# Design review: a minibinder against a Streptomyces RidA family protein

Target, a Streptomyces RidA family protein (possibly one domain of it): MTLDEQLTAIDALRLRDFPDRRGRSAPVESGPGFHIAGLRVSGEFWDADPAEVAEAEEDFDAALTALVQALSLRWGRPALLDLTPALERMAAGLPVRPPLDTLCGYVPRMHGWRVRDRWVGVGVGQGGRELPLQLLVAVGEGDVTTPAMTGPR

Starting binder, 90 residues: SEEEELLDIIEDLILSSSTPKEALEKLEELKKEYPDNPDYSKIIAIMINFLKFYIEKYGPDAEKDRPDFLQLFNPTRRLIKIRLKKEEEQ

Predicted structure:
Amino acid sequence: MTLDEQLTAIDALRLRDFPDRRGRSAPVESGPGFHIAGLRVSGEFWDADPAEVAEAEEDFDAALTALVQALSLRWGRPALLDLTPALERMAAGLPVRPPLDTLCGYVPRMHGWRVRDRWVGVGVGQGGRELPLQLLVAVGEGDVTTPAMTGPR
Amino acid sequence: SEEEELLDIIEDLILSSSTPKEALEKLEELKKEYPDNPDYSKIIAIMINFLKFYIEKYGPDAEKDRPDFLQLFNPTRRLIKIRLKKEEEQ
């Protein structure tokens, strides 16, 4: 997927209505108030040597940098969303607001923008050591920077 | 490290289980084997909590889809790395 195709996919996703129920049959995962999609997905690393892993990480970091630069021209300077607090909250058995409950397991940090009444964030994530790297986009409503569950914040 | 060896034991235990419910039962039993090791007990409790979130989302008898199920292991490993890095900086 080229950068132009990524930008087109992000625009389509951020304008798409949110479903009433959480499900994996959407682009990657969608639910009330969010979409998550993979813009670029690597192969798996079951038998990869360290050099192959490092090359893939560099490629995905470069892709993220290019995407962040392009989105910044449109939407301004991103906020950095650190997902470690959400991860720590889940480790303690406490509820975390979707989509952060899914994202914090994949992505350590995201670059995010508030675009009209929605958040759009991008980052490079990986679900496990042997699983693919992904260039992810997330779209949310409300305050996606706060991991607390339900109710007004 | 000893913590990484514990995580390998946990992964093998979860992957050998037929269902998420069976895996949770095995982890609860494993936790009882380390009453005097608070670091090990904490790691097992963290894994139990992530498995409970998985069960809440997909059910106790959900099929083990490889990508969704394998992602359970990454959060705990990341938290251990974050904790160790903070200790080195202090």

The site centred on a largely nonpolar helical patch of the target formed by L87, M90 and A91, which the binder met with helices 3 and 4. The interface extended to target R24 on a strand, T102 and Y106 on a helix, and loop residues including W46, G127, G128 and L131. All structures and binding effects described here, however plausible, were computed rather than measured.

## Step 1: P35K/P67F

Binder P35, in a loop, had no steady target contact, while P67 on helix 4 only grazed target L131. With both substitutions, the design ranked far better than the start, and they were carried forward. F67 lay against target E44, W46 and L131, whereas K35 made no lasting contact. The added aromatic surface probably drove the gain, although neither change was tested alone.

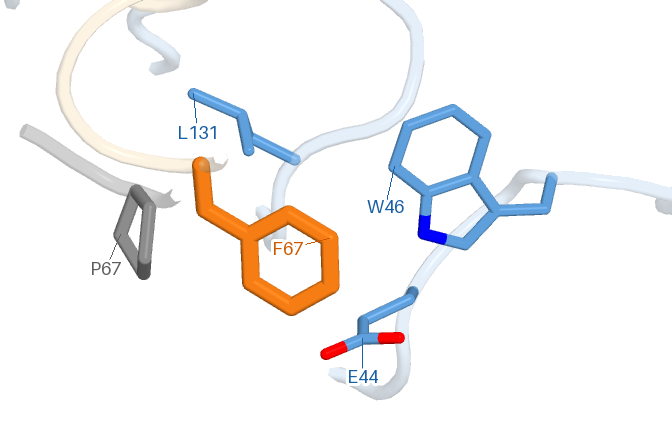
P67F beside target E44, W46 and L131, with the old side chain gray, the new one orange and target residues blue. Each close-up shows one of several predicted models, with close polar atoms joined by dashes; the text goes by what most predictions agree on, which may be fewer bonds.

## Step 2: K57R/L72K/K86L

Binder K57 on helix 3 hydrogen-bonded to target T102 and lay against the like-charged R22. On helix 4, L72 brushed target G127 and K86 brushed target E88. Computed binding fell sharply. The variant could not be placed reliably on the target, so no contacts showed which substitution was responsible.

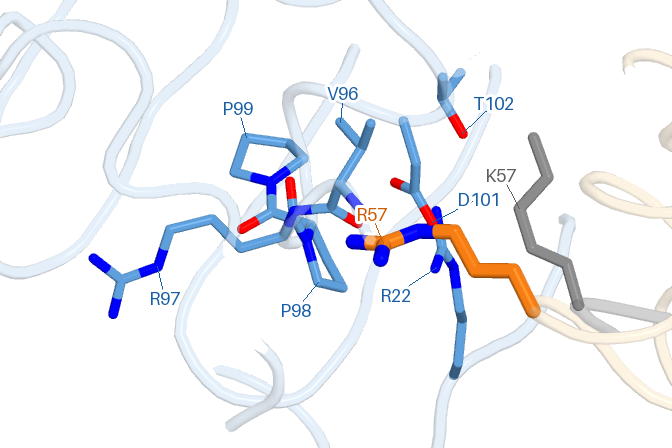
K57R overlaid on the earlier design's pose, near target R22, D101 and T102.

## Step 3: P75N

Binder P75 on helix 4 rested against target L87 and G105. Asparagine ranked worse than the best design so far. It kept the L87 contact but lost G105, and binder N74 lost its hydrogen bond to the backbone of target Q126. A polar amide may be a poor neighbour for the target's leucine.

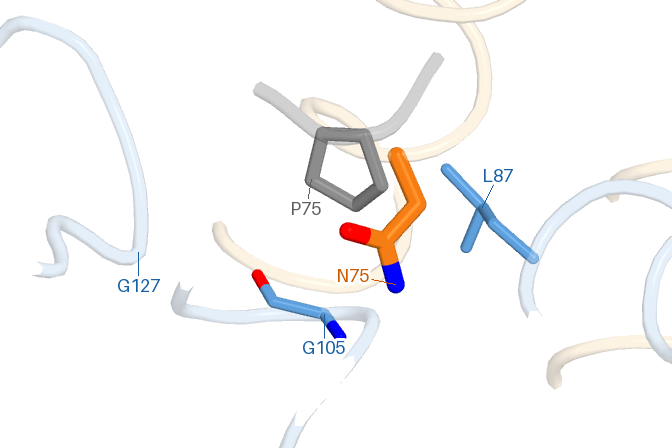
P75N with target L87, G105 and G127.

## Step 4: D68Q

Binder D68 on helix 4 formed a salt bridge with target R24. This single substitution sent computed binding down steeply. The neutral Q68 found no steady partner, and binder N74 lost a backbone hydrogen bond to target G127. The charge pair probably helped anchor this part of the helix.

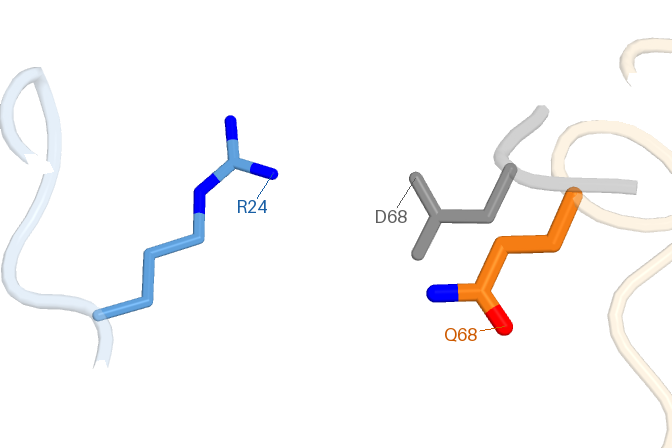
D68Q beside target R24.

## Step 5: N49Y/P75Q/I82N

Binder N49 on helix 3 touched target A91 and G93 and hydrogen-bonded to the A91 backbone. P75 met target L87 and G105, and I82 on helix 4 skimmed target T84 and E88. The combination ranked far worse and gave no dependable bound model. A bulky ring at 49 or an amide at 75 could have been responsible, but their effects were not separated.

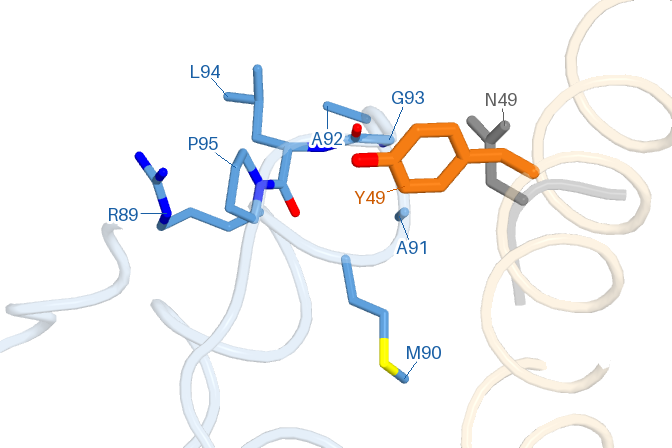
N49Y overlaid on the earlier design's pose, alongside target R89 through P95.

## Step 6: F67Y/R77Q

Binder F67 contacted target E44, W46 and L131, while R77, also on helix 4, leaned on target R129 despite their shared charge. Computed binding went down by a large margin. Y67 gained a hydrogen bond to target E44 but lost W46, and Q77 scarcely reached R129. Lost packing may have outweighed any relief from charge repulsion.

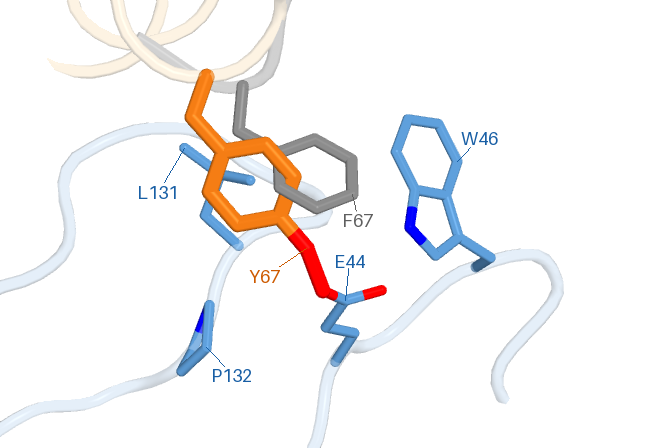
F67Y among target E44, W46, L131 and P132.

## Step 7: F50L/F53M

On binder helix 3, F50 covered target L87, M90 and A91, and F53 covered target M90, G93 and V96. The pair of substitutions ranked far worse. Each new side chain reached only target M90. Hydrophobic character alone seemed insufficient, with the breadth of one or both rings needed to cover the patch.

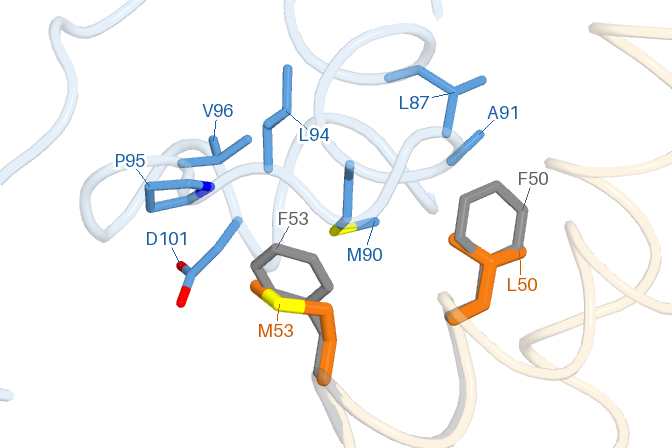
F50L and F53M with target residues including L87, M90, A91 and V96.

## Step 8: Y58H/R78F/L79N

Binder Y58 on helix 3 touched target R24 and hydrogen-bonded to E29. On helix 4, R78 lay against target L87 and P108 and hydrogen-bonded to the C104 and G105 backbone, while L79 met target L87 and E88. Computed binding dropped heavily, leaving no reliable placement. Phenylalanine cannot supply arginine's side-chain hydrogen bonds, and asparagine gives up leucine's nonpolar surface, so either may have contributed.

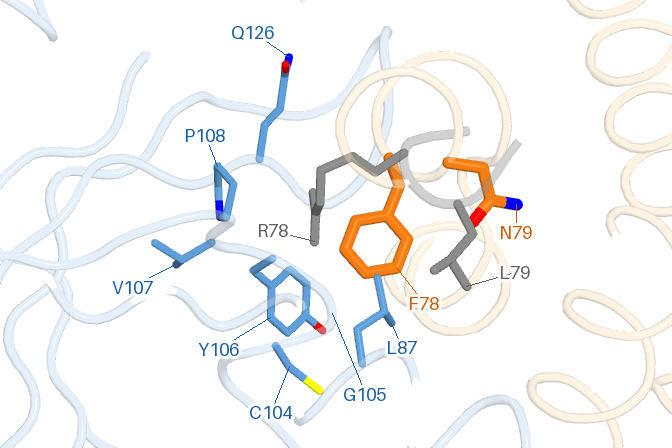
R78F and L79N near target L87, C104, G105 and P108.

## Step 9: F50Y/F53I/I82N

Binder F50 and F53 covered the patch around target M90, and I82 lightly touched target T84 and E88. This variant ranked far worse, and its bound position was uncertain. As in step 7, disturbing the phenylalanine pair was a plausible cause, though I82N could have shared in the loss.

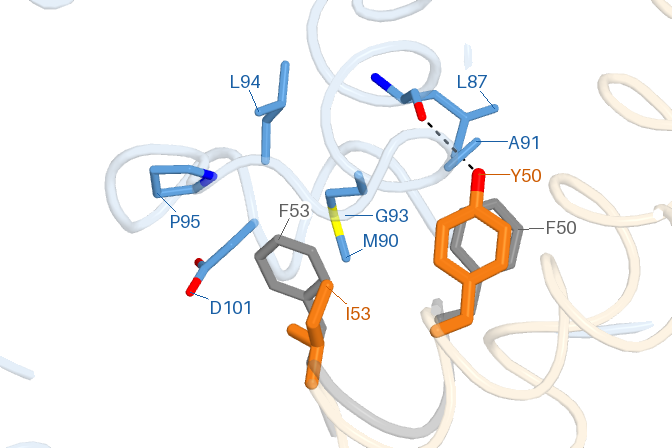
F50Y and F53I near target L87, M90, A91 and G93.

## Step 10: L79I

Binder L79 sat against target L87 and E88. With isoleucine, computed binding went up, making this the best design so far. I79 kept both contacts and also reached target A91. Branching closer to the backbone probably fitted the patch more closely at the same size and hydrophobicity.

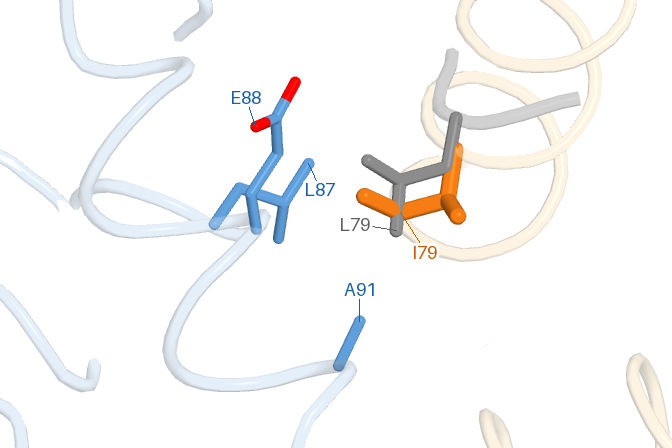
L79I with target L87, E88 and A91.

## Step 11: E11L/F50H/F73R

Binder E11 on helix 1 lay near the like-charged target E130. F50 covered target L87, M90 and A91, and F73 on helix 4 grazed target G127. The result ranked far worse, with no trustworthy model of the complex. A polar histidine on the nonpolar patch was a likely, though unisolated, cause.

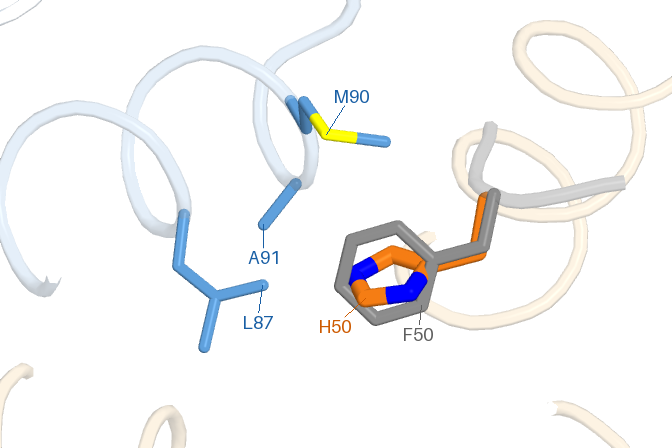
F50H overlaid on the earlier design's pose, facing target L87, M90 and A91.

## Step 12: D68E/I82K

Binder D68 paired with target R24, and I82 now rested on target T84. Computed binding went far down. E68 kept the salt bridge and K82 still met target T84, but binder K86 lost its salt bridge to target E88. The new lysine may have disturbed that pair, although the contacts did not fully explain so large a loss.

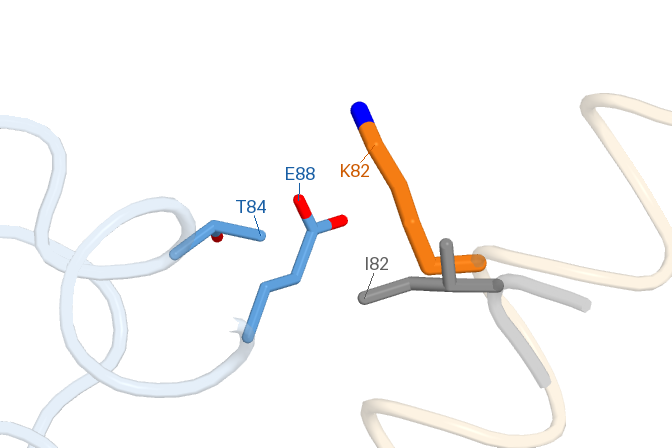
I82K beside target T84 and E88.

## Step 13: R66K/L72M

Binder R66 on helix 4 formed a salt bridge with target E44, and L72 skimmed target G127. The variant ranked worse than the best design so far. M72 remained marginal, while K66 held no steady contact. The shorter lysine may have reached target E44 less readily, but it was not tested alone.

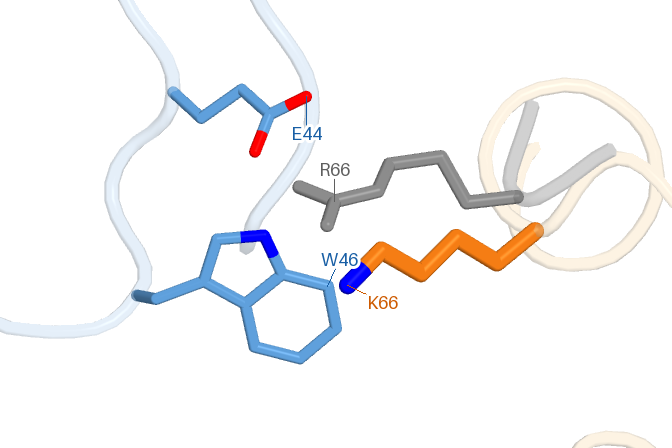
R66K with target E44 and W46.

## Step 14: E4R/F50Y/R66Q

Binder E4 on helix 1 made a salt bridge with target R129, R66 made one with target E44, and F50 covered the central patch. A large fall in computed binding followed, and no bound arrangement was convincing. Charge reversal, a lost ion pair and a hydroxyl against nonpolar surface were all possible causes.

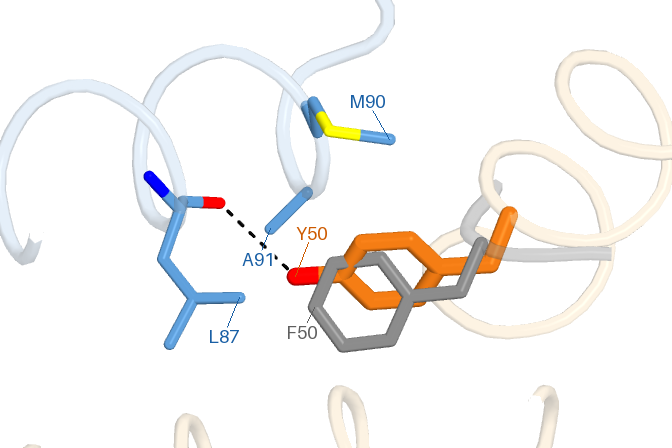
F50Y facing target L87, M90 and A91.

## Step 15: E11D/F73L/P75A

Binder E11 sat near target E130, F73 brushed target G127, and P75 contacted target L87 and G105. The trio ranked better, and all were carried forward. D11 and L73 had no steady contacts, and A75 only grazed target L87. Binder helix 3 gained contacts with target P95, D101 and R22, although the E4 salt bridge and hydrogen bonds to target Y106 and Q126 were lost. Reduced repulsion or removal of a helical proline may have helped the binder settle, but no single substitution could be credited.

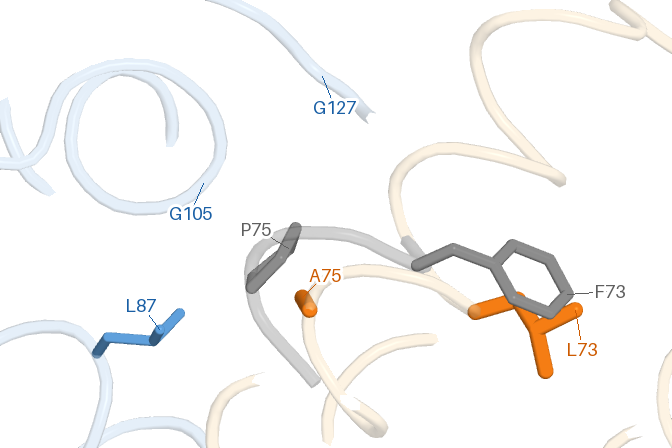
P75A and F73L near target L87, G105 and G127.

## Step 16: N74L

Binder N74 on helix 4 lay along target G127 and G128. Leucine lowered computed binding greatly and retained only the G128 contact. Glycines leave their polar backbone exposed, which probably suits an amide better than a hydrocarbon side chain.

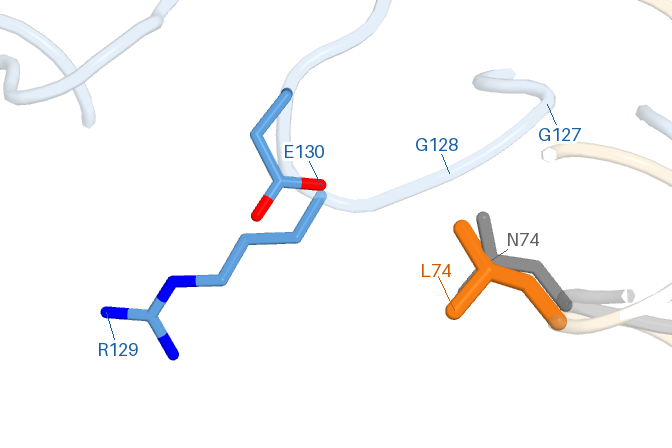
N74L alongside target G127, G128, R129 and E130.

## Step 17: F67Y

Binder F67 now touched target E44, L131 and P132. Tyrosine ranked about the same and was not adopted. It kept those contacts and added a hydrogen bond to target E44, perhaps only repaying the cost of displacing water. This pointed to R77Q as the liability in step 6, although the surrounding design had since changed.

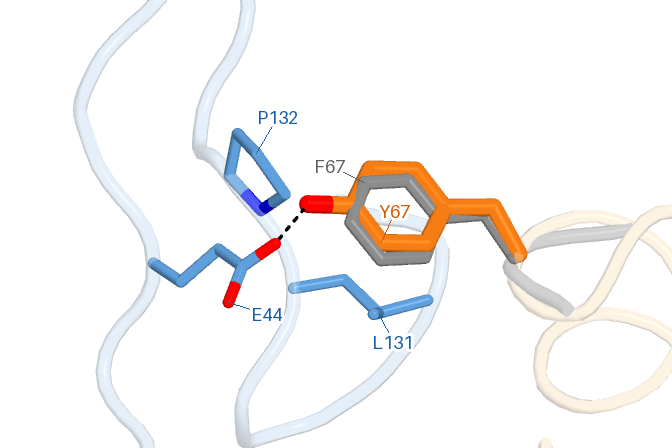
F67Y with target E44, L131 and P132.

## Step 18: R66Q

Binder R66 by now only brushed target W46. Computed binding was essentially unchanged with glutamine, so arginine stayed. Q66 made the same faint contact. Unlike in step 13, there was no salt bridge to lose, which may explain the tolerance.

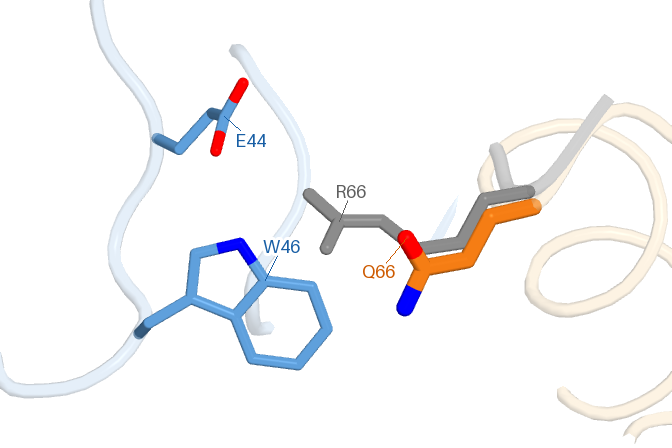
R66Q near target E44 and W46.

## The final design and what the target wants

The best design overall came from step 15. It carried E11D/P35K/P67F/F73L/P75A/L79I and ranked far better than the start, with a confidently predicted interface.

Final sequence: SEEEELLDIIDDLILSSSTPKEALEKLEELKKEYKDNPDYSKIIAIMINFLKFYIEKYGPDAEKDRFDFLQLLNATRRIIKIRLKKEEEQ

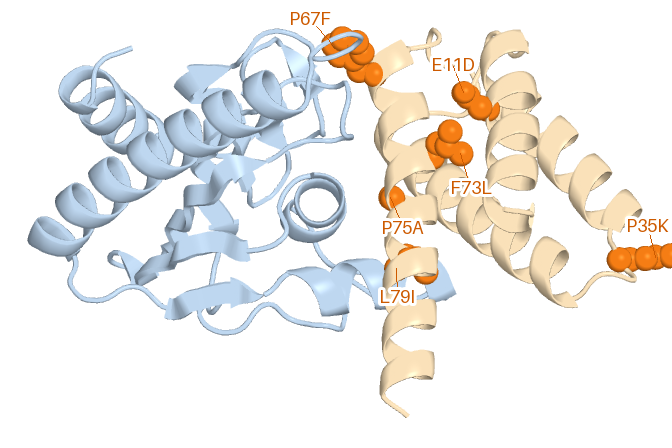
The final complex, with the target pale blue, the binder pale orange and side chains that differ from the start as orange spheres.

The predictions favored broad nonpolar cover over target L87, M90 and A91, supplied by binder F50, F53 and I79. They also favored an aromatic ring at binder 67 beside target L131, aspartate at 68 opposite target R24, and asparagine at 74 along the glycine loop. Alanine at binder 75 was part of a favorable combination. Binder N49, K57, Y58, Q71 and R78 supplied modelled hydrogen bonds and K86 a salt bridge, though none was tested alone.

The clearest things to avoid in the binder were neutral glutamine at 68, leucine at 74 and asparagine at 75, each of which lowered computed binding by itself. Every combination that replaced F50 or F53 also ranked far worse, so the predictions favored keeping both phenylalanines and refining the fit around them.